Designing a minibinder for an arginine-rich face of a Halieaceae protein-tyrosine-phosphatase

This site on a protein-tyrosine-phosphatase from Halieaceae asks a binder to deal with two kinds of chemistry at once. Much of the surface is made of arginines, which are charged, flexible and well solvated, while the neighboring N-terminal segment offers hydrophobic side chains and backbone groups that can form hydrogen bonds. The starting binder is a 78-residue miniprotein with two helices, three strands and a long acidic loop. All structures and changes in binding described here come from computation, and none has been checked by measurement.

Target sequence: MMWFRPELRVLFVCTANVCRSPLAEAMLRHRLRAMGLGRRVQVRSAGTRVGQRGRRPDPRVVKVAGEAGVSLGRIRAAPLVPDMLANSDYVLVMDRGHLSDITVLMGDAPVPESVRLLGEYVSAETAEADIADPYFGHLEGFVEVFSQIDRALDGLVPDLQQRLRGSGLAL

Starting binder sequence: SYKELIKEIRKAARRLRGEEEEDDEDDEDYPPVAVEEDPDGNEYFEYEDINGDAYYADVDHPEFEEALRELLEEIRAQ

Predicted complex (target, then binder):
Amino acid sequence: MMWFRPELRVLFVCTANVCRSPLAEAMLRHRLRAMGLGRRVQVRSAGTRVGQRGRRPDPRVVKVAGEAGVSLGRIRAAPLVPDMLANSDYVLVMDRGHLSDITVLMGDAPVPESVRLLGEYVSAETAEADIADPYFGHLEGFVEVFSQIDRALDGLVPDLQQRLRGSGLAL
Amino acid sequence: SYKELIKEIRKAARRLRGEEEEDDEDDEDYPPVAVEEDPDGNEYFEYEDINGDAYYADVDHPEFEEALRELLEEIRAQ
Repeated sequence: MMWFRPELRVLFVCTANVCRSPLAEAMLRHRLRAMGLGRRVQVRSAGTRVGQRGRRPDPRVVKVAGEAGVSLGRIRAAPLVPDMLANSDYVLVMDRGHLSDITVLMGDAPVPESVRLLGEYVSAETAEADIADPYFGHLEGFVEVFSQIDRALDGLVPDLQQRLRGSGLAL
Repeated sequence: SYKELIKEIRKAARRLRGEEEEDDEDDEDYPPVAVEEDPDGNEYFEYEDINGDAYYADVDHPEFEEALRELLEEIRAQ
């Protein structure tokens, strides 16, 4: 068999999966591809309150990402389901409301330890836990969200690399 | 050709998922099926099964078309 499997799986979560989480997915995928890690780390996103799957990302996100050379490709809104949590090594939520939504989704089952706020990766000293929903604001809010995610990925990527090195021990 | 096999796999995978919104022919990088390129310019095929598990294969592998035929048969059997 010539098939390969990813060593790590990263899931980004926001409410509708049209602004914050697809942007984070695209930004991380872009970095991983440039580093030659695109086959080793699977990146996806989902939403806690997705009514109808298949919605395209918000055009303002596409614009901001595109100005930075980041393509959202064909990312489409997908509802978060419990199996996605169980199958992901990282579940990175945008704000504390998403964490509450996941707690409700899990019911009596424990929330996996893999569930964390994306903003926790920015800096231990000044970690801004929430990345706010830009939907009701102007384009500047989308630029700020991009910047916040970008800084969080600066912390996340080394963590991913460390775990990948641990999986390749011996020799 | 493997491009026709990829089209058939995409179609079968959409049907299996209940996603027959005939999304248009102008989007080739569509989950659960995509072809990506690494920094060295090598193309790889990505398939995501209904459980969300990703599978990758190098497009230039000598057995690539056979692997796609086997995948298509597996999807259609589900």

In the starting model, the binder's third strand runs along the target's N-terminal segment, with binder Y56 pairing backbone to backbone with target F4. Binder F45, Y55, A57, A67 and L71 gather around target W3, and acidic binder residues meet target R5, R9, R33, R39, R44 and R74. Each candidate is compared with the parent sequence, meaning the best design up to that point. All swaps are in the binder.

The first candidate combines P39Y, G52E and Y55D, and is predicted to bind far more weakly. In the parent, loop residue P39 rests against target R33, A34 and G36, the backbone of G52 hydrogen-bonds to target Q42, and Y55 lies against target W3 and R5. The candidate cannot be placed reliably, so its contacts are unknown. Losing proline's rigidity, glycine's backbone freedom or the aromatic ring could each be responsible.

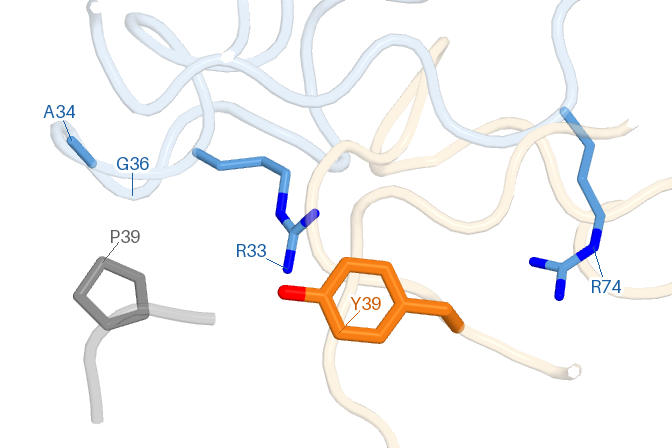
P39Y is overlaid on the parent's pose near target R33, A34, G36 and R74, with the old side chain gray, the new one orange and target residues blue. In every panel, a dashed line is a polar contact in that particular model; the text goes by what most predictions agree on, which may be fewer bonds.

E28D with A54V is predicted to be harmless, leaving binding about the same. Loop residue E28 only grazes target R74, and aspartate finds no lasting partner. On the third strand, V54 keeps the backbone hydrogen bond to target R5 and the contact with Q42 but loses P6. Binder G52 also loses its bond to Q42, while A57 reaches target M2. Valine seems to fit with no net benefit, and the parent sequence stays.

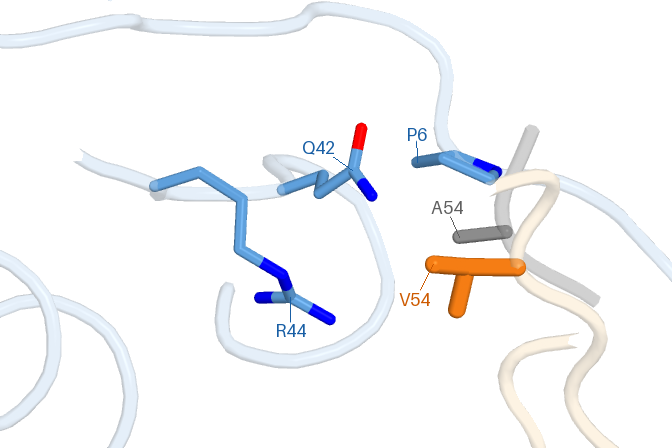
A54V is shown with target P6, Q42 and R44.

For D38E, P39V and E63W together, the predicted effect is strongly negative. D38, on the first strand, forms a salt bridge with target R39 in the parent, P39 sits beside target R33, and E63 just brushes target M2. No dependable complex emerges. A longer acid next to a lost proline may upset the turn out of the strand, although the new tryptophan cannot be excluded.

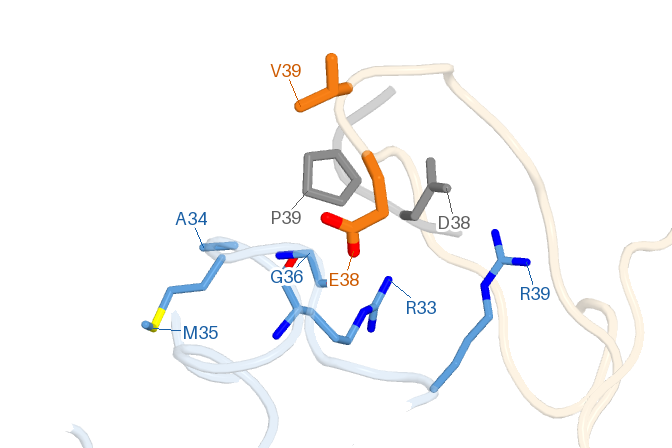
P39V and D38E are superimposed on the parent's pose beside target R33, A34, M35, G36 and R39.

Three swaps on the third strand, D53E, Y55W and D58P, are expected to leave affinity essentially unchanged. E53 preserves the salt bridges to target R5 and R9, and W55 covers target W3 and R5 as tyrosine does. P58 gives up the salt bridge to target R39 and touches F4 instead. Elsewhere, binder D23 pairs with target R56, A54 hydrogen-bonds to Q42 and A57 meets M2. Gains and losses may cancel, and the swaps are not kept.

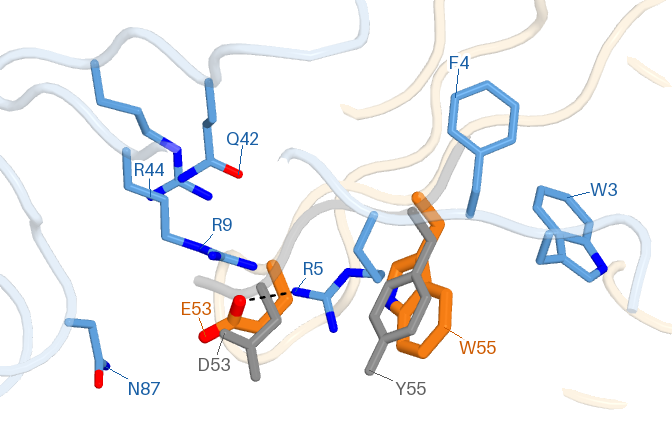
D53E and Y55W appear among target W3, F4, R5, R9, Q42, R44 and N87.

The candidate carrying E21D, E46W and Y55W is predicted to improve binding. Loop position 21 has no steady partner with either acid. On the second strand, E46 also lacks one, and W46 only skims target R33. W55 retains the contacts with target W3 and R5, where its larger ring may offer more surface to the indole and the arginine. Binder E48 loses its salt bridge to target R44, so the contacts do not readily explain the gain. All three swaps enter the parent sequence.

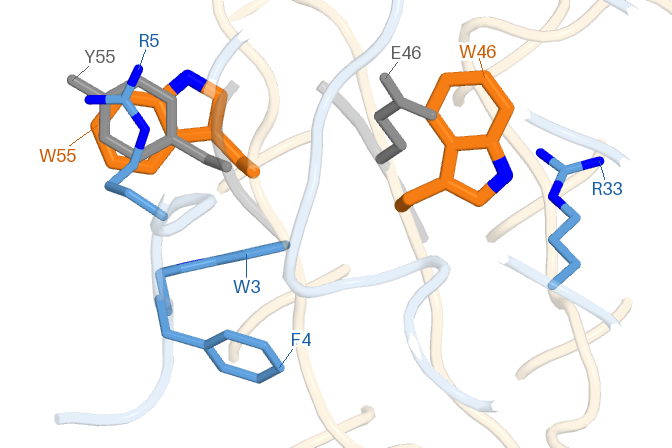
Y55W and E46W are drawn with target W3, F4, R5 and R33.

E22R with D58L is expected to reduce affinity. In the acidic loop, E22 lies at the edge of target R56, whereas R22 grazes target G54. L58 trades the salt bridge with target R39 for contact with F4. Both swaps make the binder less negative against a positive surface, which is a plausible cause. P58 loses the same bridge in a candidate with no predicted penalty, however, so that bridge does not appear indispensable. The parent is retained.

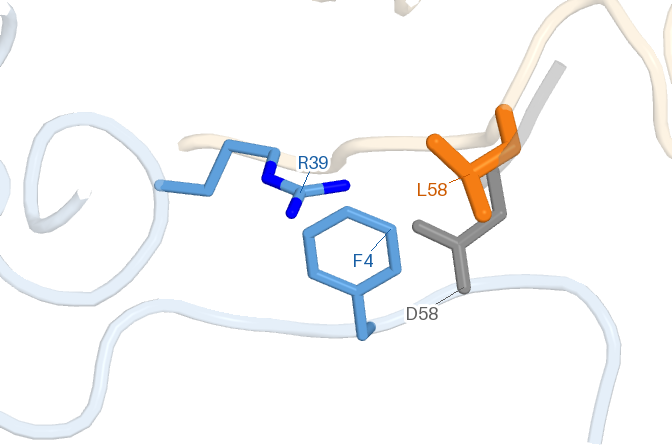
D58L is shown next to target F4 and R39.

F45I and G52T are predicted to impair binding severely. The parent's F45, on the second strand, presses against target W3, and G52 supplies a backbone hydrogen bond to target Q42. The model finds no convincing arrangement for this candidate. Isoleucine lacks the flat face of phenylalanine, and branched threonine may resist a backbone shape that glycine adopts easily. Either could account for the result.

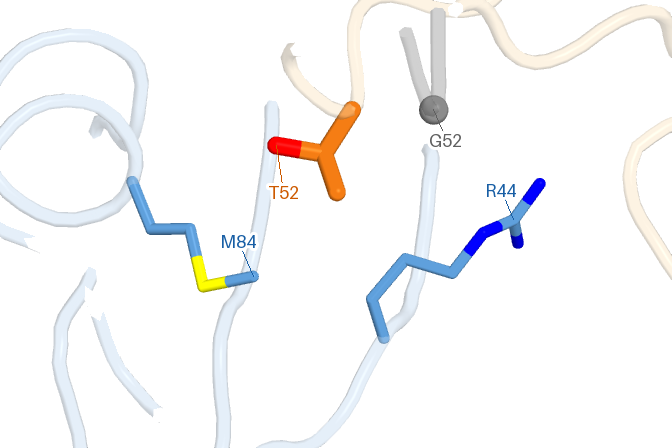
G52T is pictured with target R44 and M84.

With D26L, N42Y and L71F, the binder is predicted to bind more weakly. D26 and N42 make marginal contacts with target R56 and R39, respectively, and their replacements make no steady ones. F71, on the second helix, still touches target W3, while binder D53 no longer lies against target R5. The extra hydrophobic bulk apparently finds nothing new to cover, and the loop loses an acid. None of these swaps is carried forward.

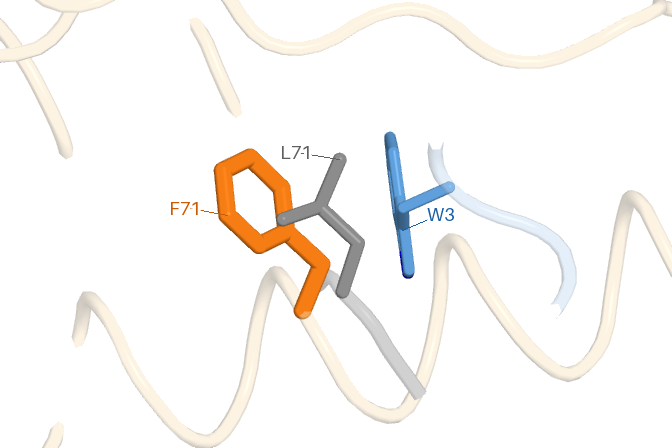
L71F is shown beside target W3.

F45M paired with L71A is predicted to be very harmful. Both original residues contact target W3, and the candidate yields no trustworthy binding geometry. Replacing a ring with a flexible chain while shortening the leucine probably erodes the hydrophobic seat for W3. It may also loosen the binder's own packing between sheet and helix.

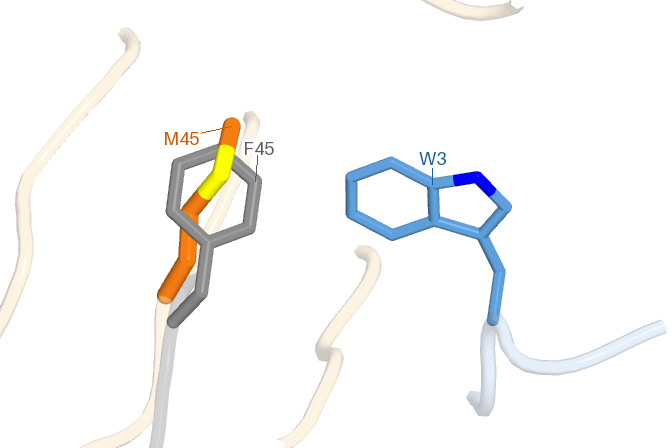
F45M is drawn with target W3.

D53E with A57S is expected to enhance affinity greatly. E53 lies against target R5 and forms a salt bridge with it, just as D53 does in the parent. A57 touches only target W3, whereas S57 also touches M2 and hydrogen-bonds to its backbone. Farther away, binder E19 gains a salt bridge to target R74, and Y30 settles against target R29 with a hydrogen bond. A small hydroxyl suits an exposed backbone group and may help anchor the target's N-terminus, but no candidate separates the two swaps. Both join the parent sequence.

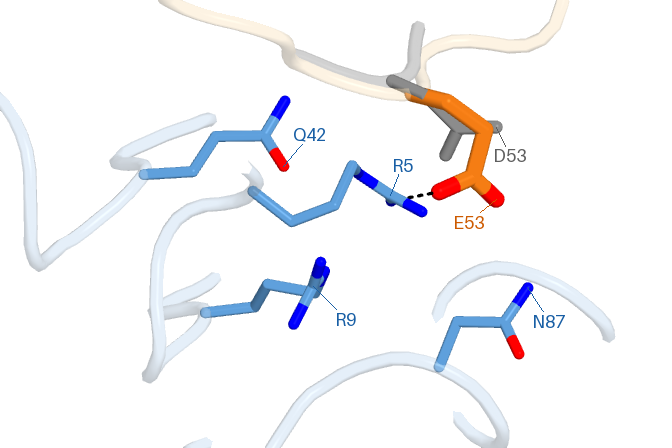
D53E appears with target R5, R9, Q42 and N87.

The predicted effect of E36L with E48Q is negative, and by a wide margin. E36, on the first strand, lies along target R33 and forms a salt bridge with it, while E48 has only slight contact with target Q42. The candidate has no well-defined bound position. Each swap removes a negative charge, and leucine cannot replace the pairing with R33, making E36L the likelier but unproven cause.

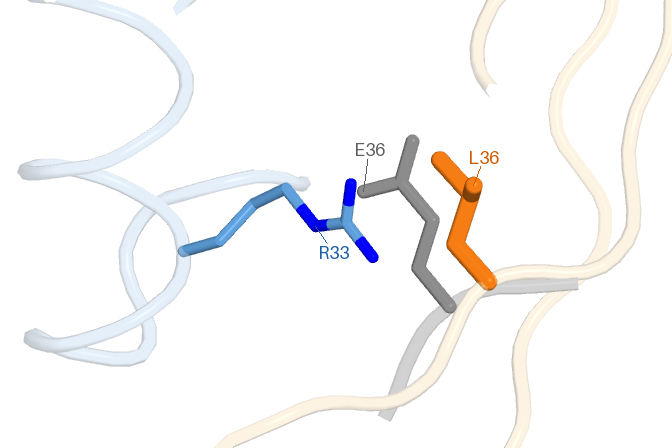
E36L is shown beside target R33.

R14L and P31E together are predicted to make binding much weaker. R14, on the first helix, sits near target R74, so removing its like charge might seem attractive. P31, in the long loop, rests on target R29. The complex is too uncertain to give new contacts. Any relief of repulsion may be outweighed by losing the proline that shapes the loop, or R14 may matter to the binder's own structure.

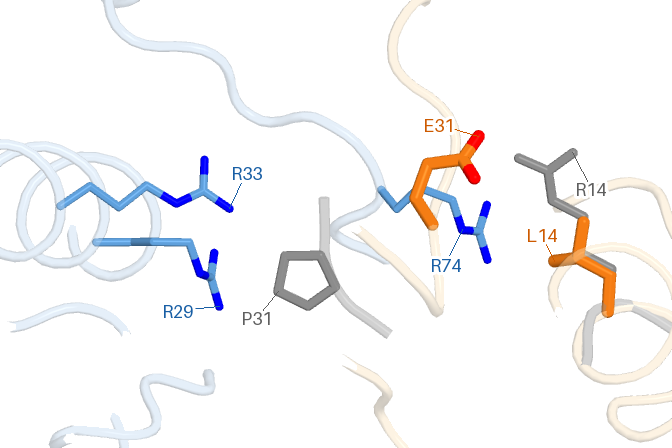
P31E and R14L are laid onto the parent's pose near target R29, R33 and R74.

Combining P31E with E36L is predicted to impair binding sharply. The swaps replace the residues that meet target R29 and R33, neighbors on one helix face, and no reliable pose results. Net charge is unchanged, which suggests that the position of an acid or the shape of the loop matters beyond total charge. Neither swap is tested alone, so their shares remain unknown.

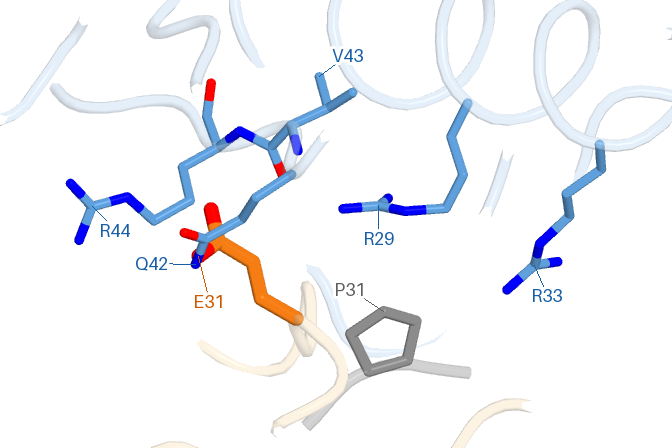
P31E is overlaid on the parent's pose with target R29, R33, Q42, V43 and R44.

W46R, W55Y and S57A are expected to reduce affinity. In the current parent, W46 lies against target P6, R39 and Q42, while R46 has no steady partner and brings positive charge toward R39. Y55 keeps the contacts with target W3 and R5, but A57 loses both the contact and the hydrogen bond with target M2. Binder Y30 loses hydrogen bonds to target R29 and S71 and its contact with L72, although D29 gains a bond to S71. This supports the parent's three residues as a group, and they stay.

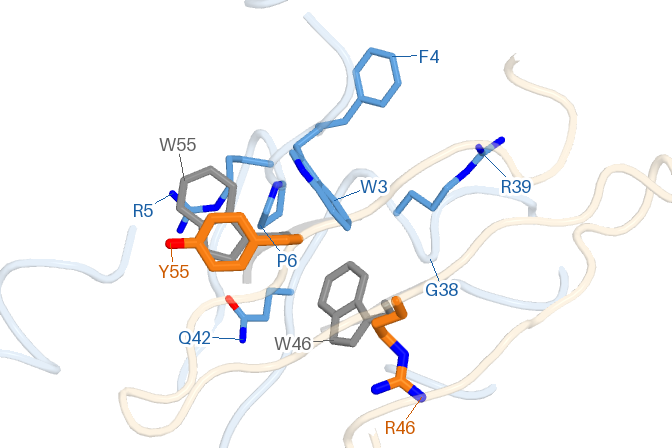
W55Y and W46R are shown among target W3, F4, R5, P6, G38, R39 and Q42.

The candidate with E28L, F45S and A54S is predicted to bind far more weakly. E28 only brushes target S71 and G73, F45 supports target W3, and A54 sits against target P6 and Q42 while its backbone bonds to R5. No credible complex is obtained. Small, polar serine is a poor substitute for the ring beside W3, in keeping with the other candidates that replace F45, though the accompanying swaps may contribute.

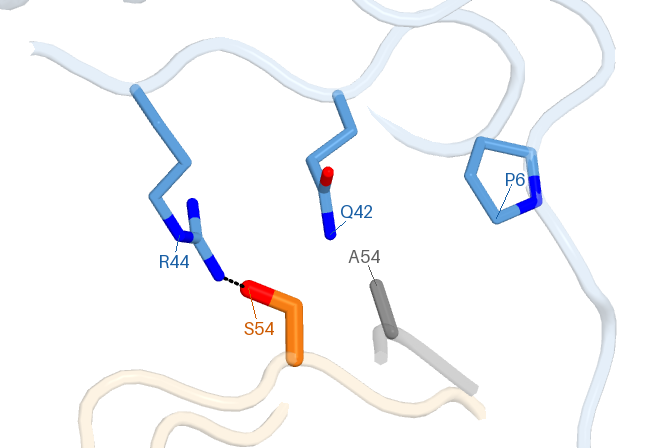
A54S is pictured with target P6, Q42 and R44.

The best design overall carries E21D, E46W, D53E, Y55W and A57S. It is predicted to bind much more tightly than the starting design, and its interface is modelled with confidence.

Final binder sequence: SYKELIKEIRKAARRLRGEEDEDDEDDEDYPPVAVEEDPDGNEYFWYEDINGEAWYSDVDHPEFEEALRELLEEIRAQ

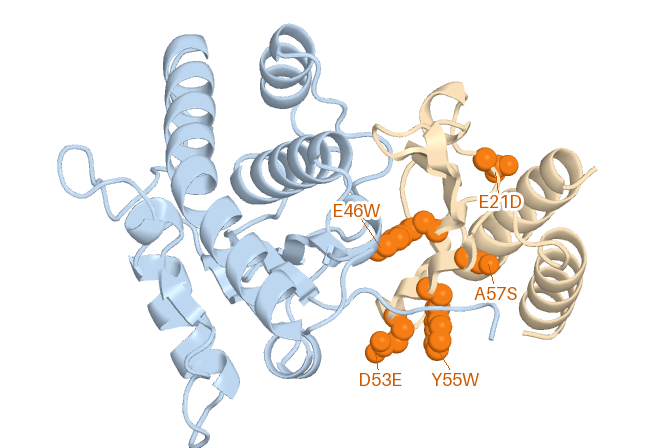
The whole final complex is shown with the target pale blue, the binder pale orange and the side chains that differ from the start as orange spheres.

For this target, the predictions favor a binder strand laid along the N-terminal segment, with backbone hydrogen bonds from binder Y56 to target F4, A54 to R5 and G52 to Q42. They favor a hydrophobic seat for target W3, built from binder F45, A67, L71 and a large aromatic at 55. The best model also has serine at 57 to meet the backbone of target M2, and tryptophan at 46 across target P6, R39 and Q42, though both arrive alongside other swaps.

Around that center, the predictions favor acids placed against particular arginines: binder E36 at target R33, D38 and D58 at R39, E53 at R5, and the acidic loop at R56, R74 and R76. Binder Y30 and P31 cover target R29. The predictions argue against turning these acids into hydrophobic or basic residues, and against replacing F45, G52, P31 or P39. Every candidate that changes one of those four fares much worse in the models, but always with other swaps present, so they are positions to treat cautiously rather than proven requirements.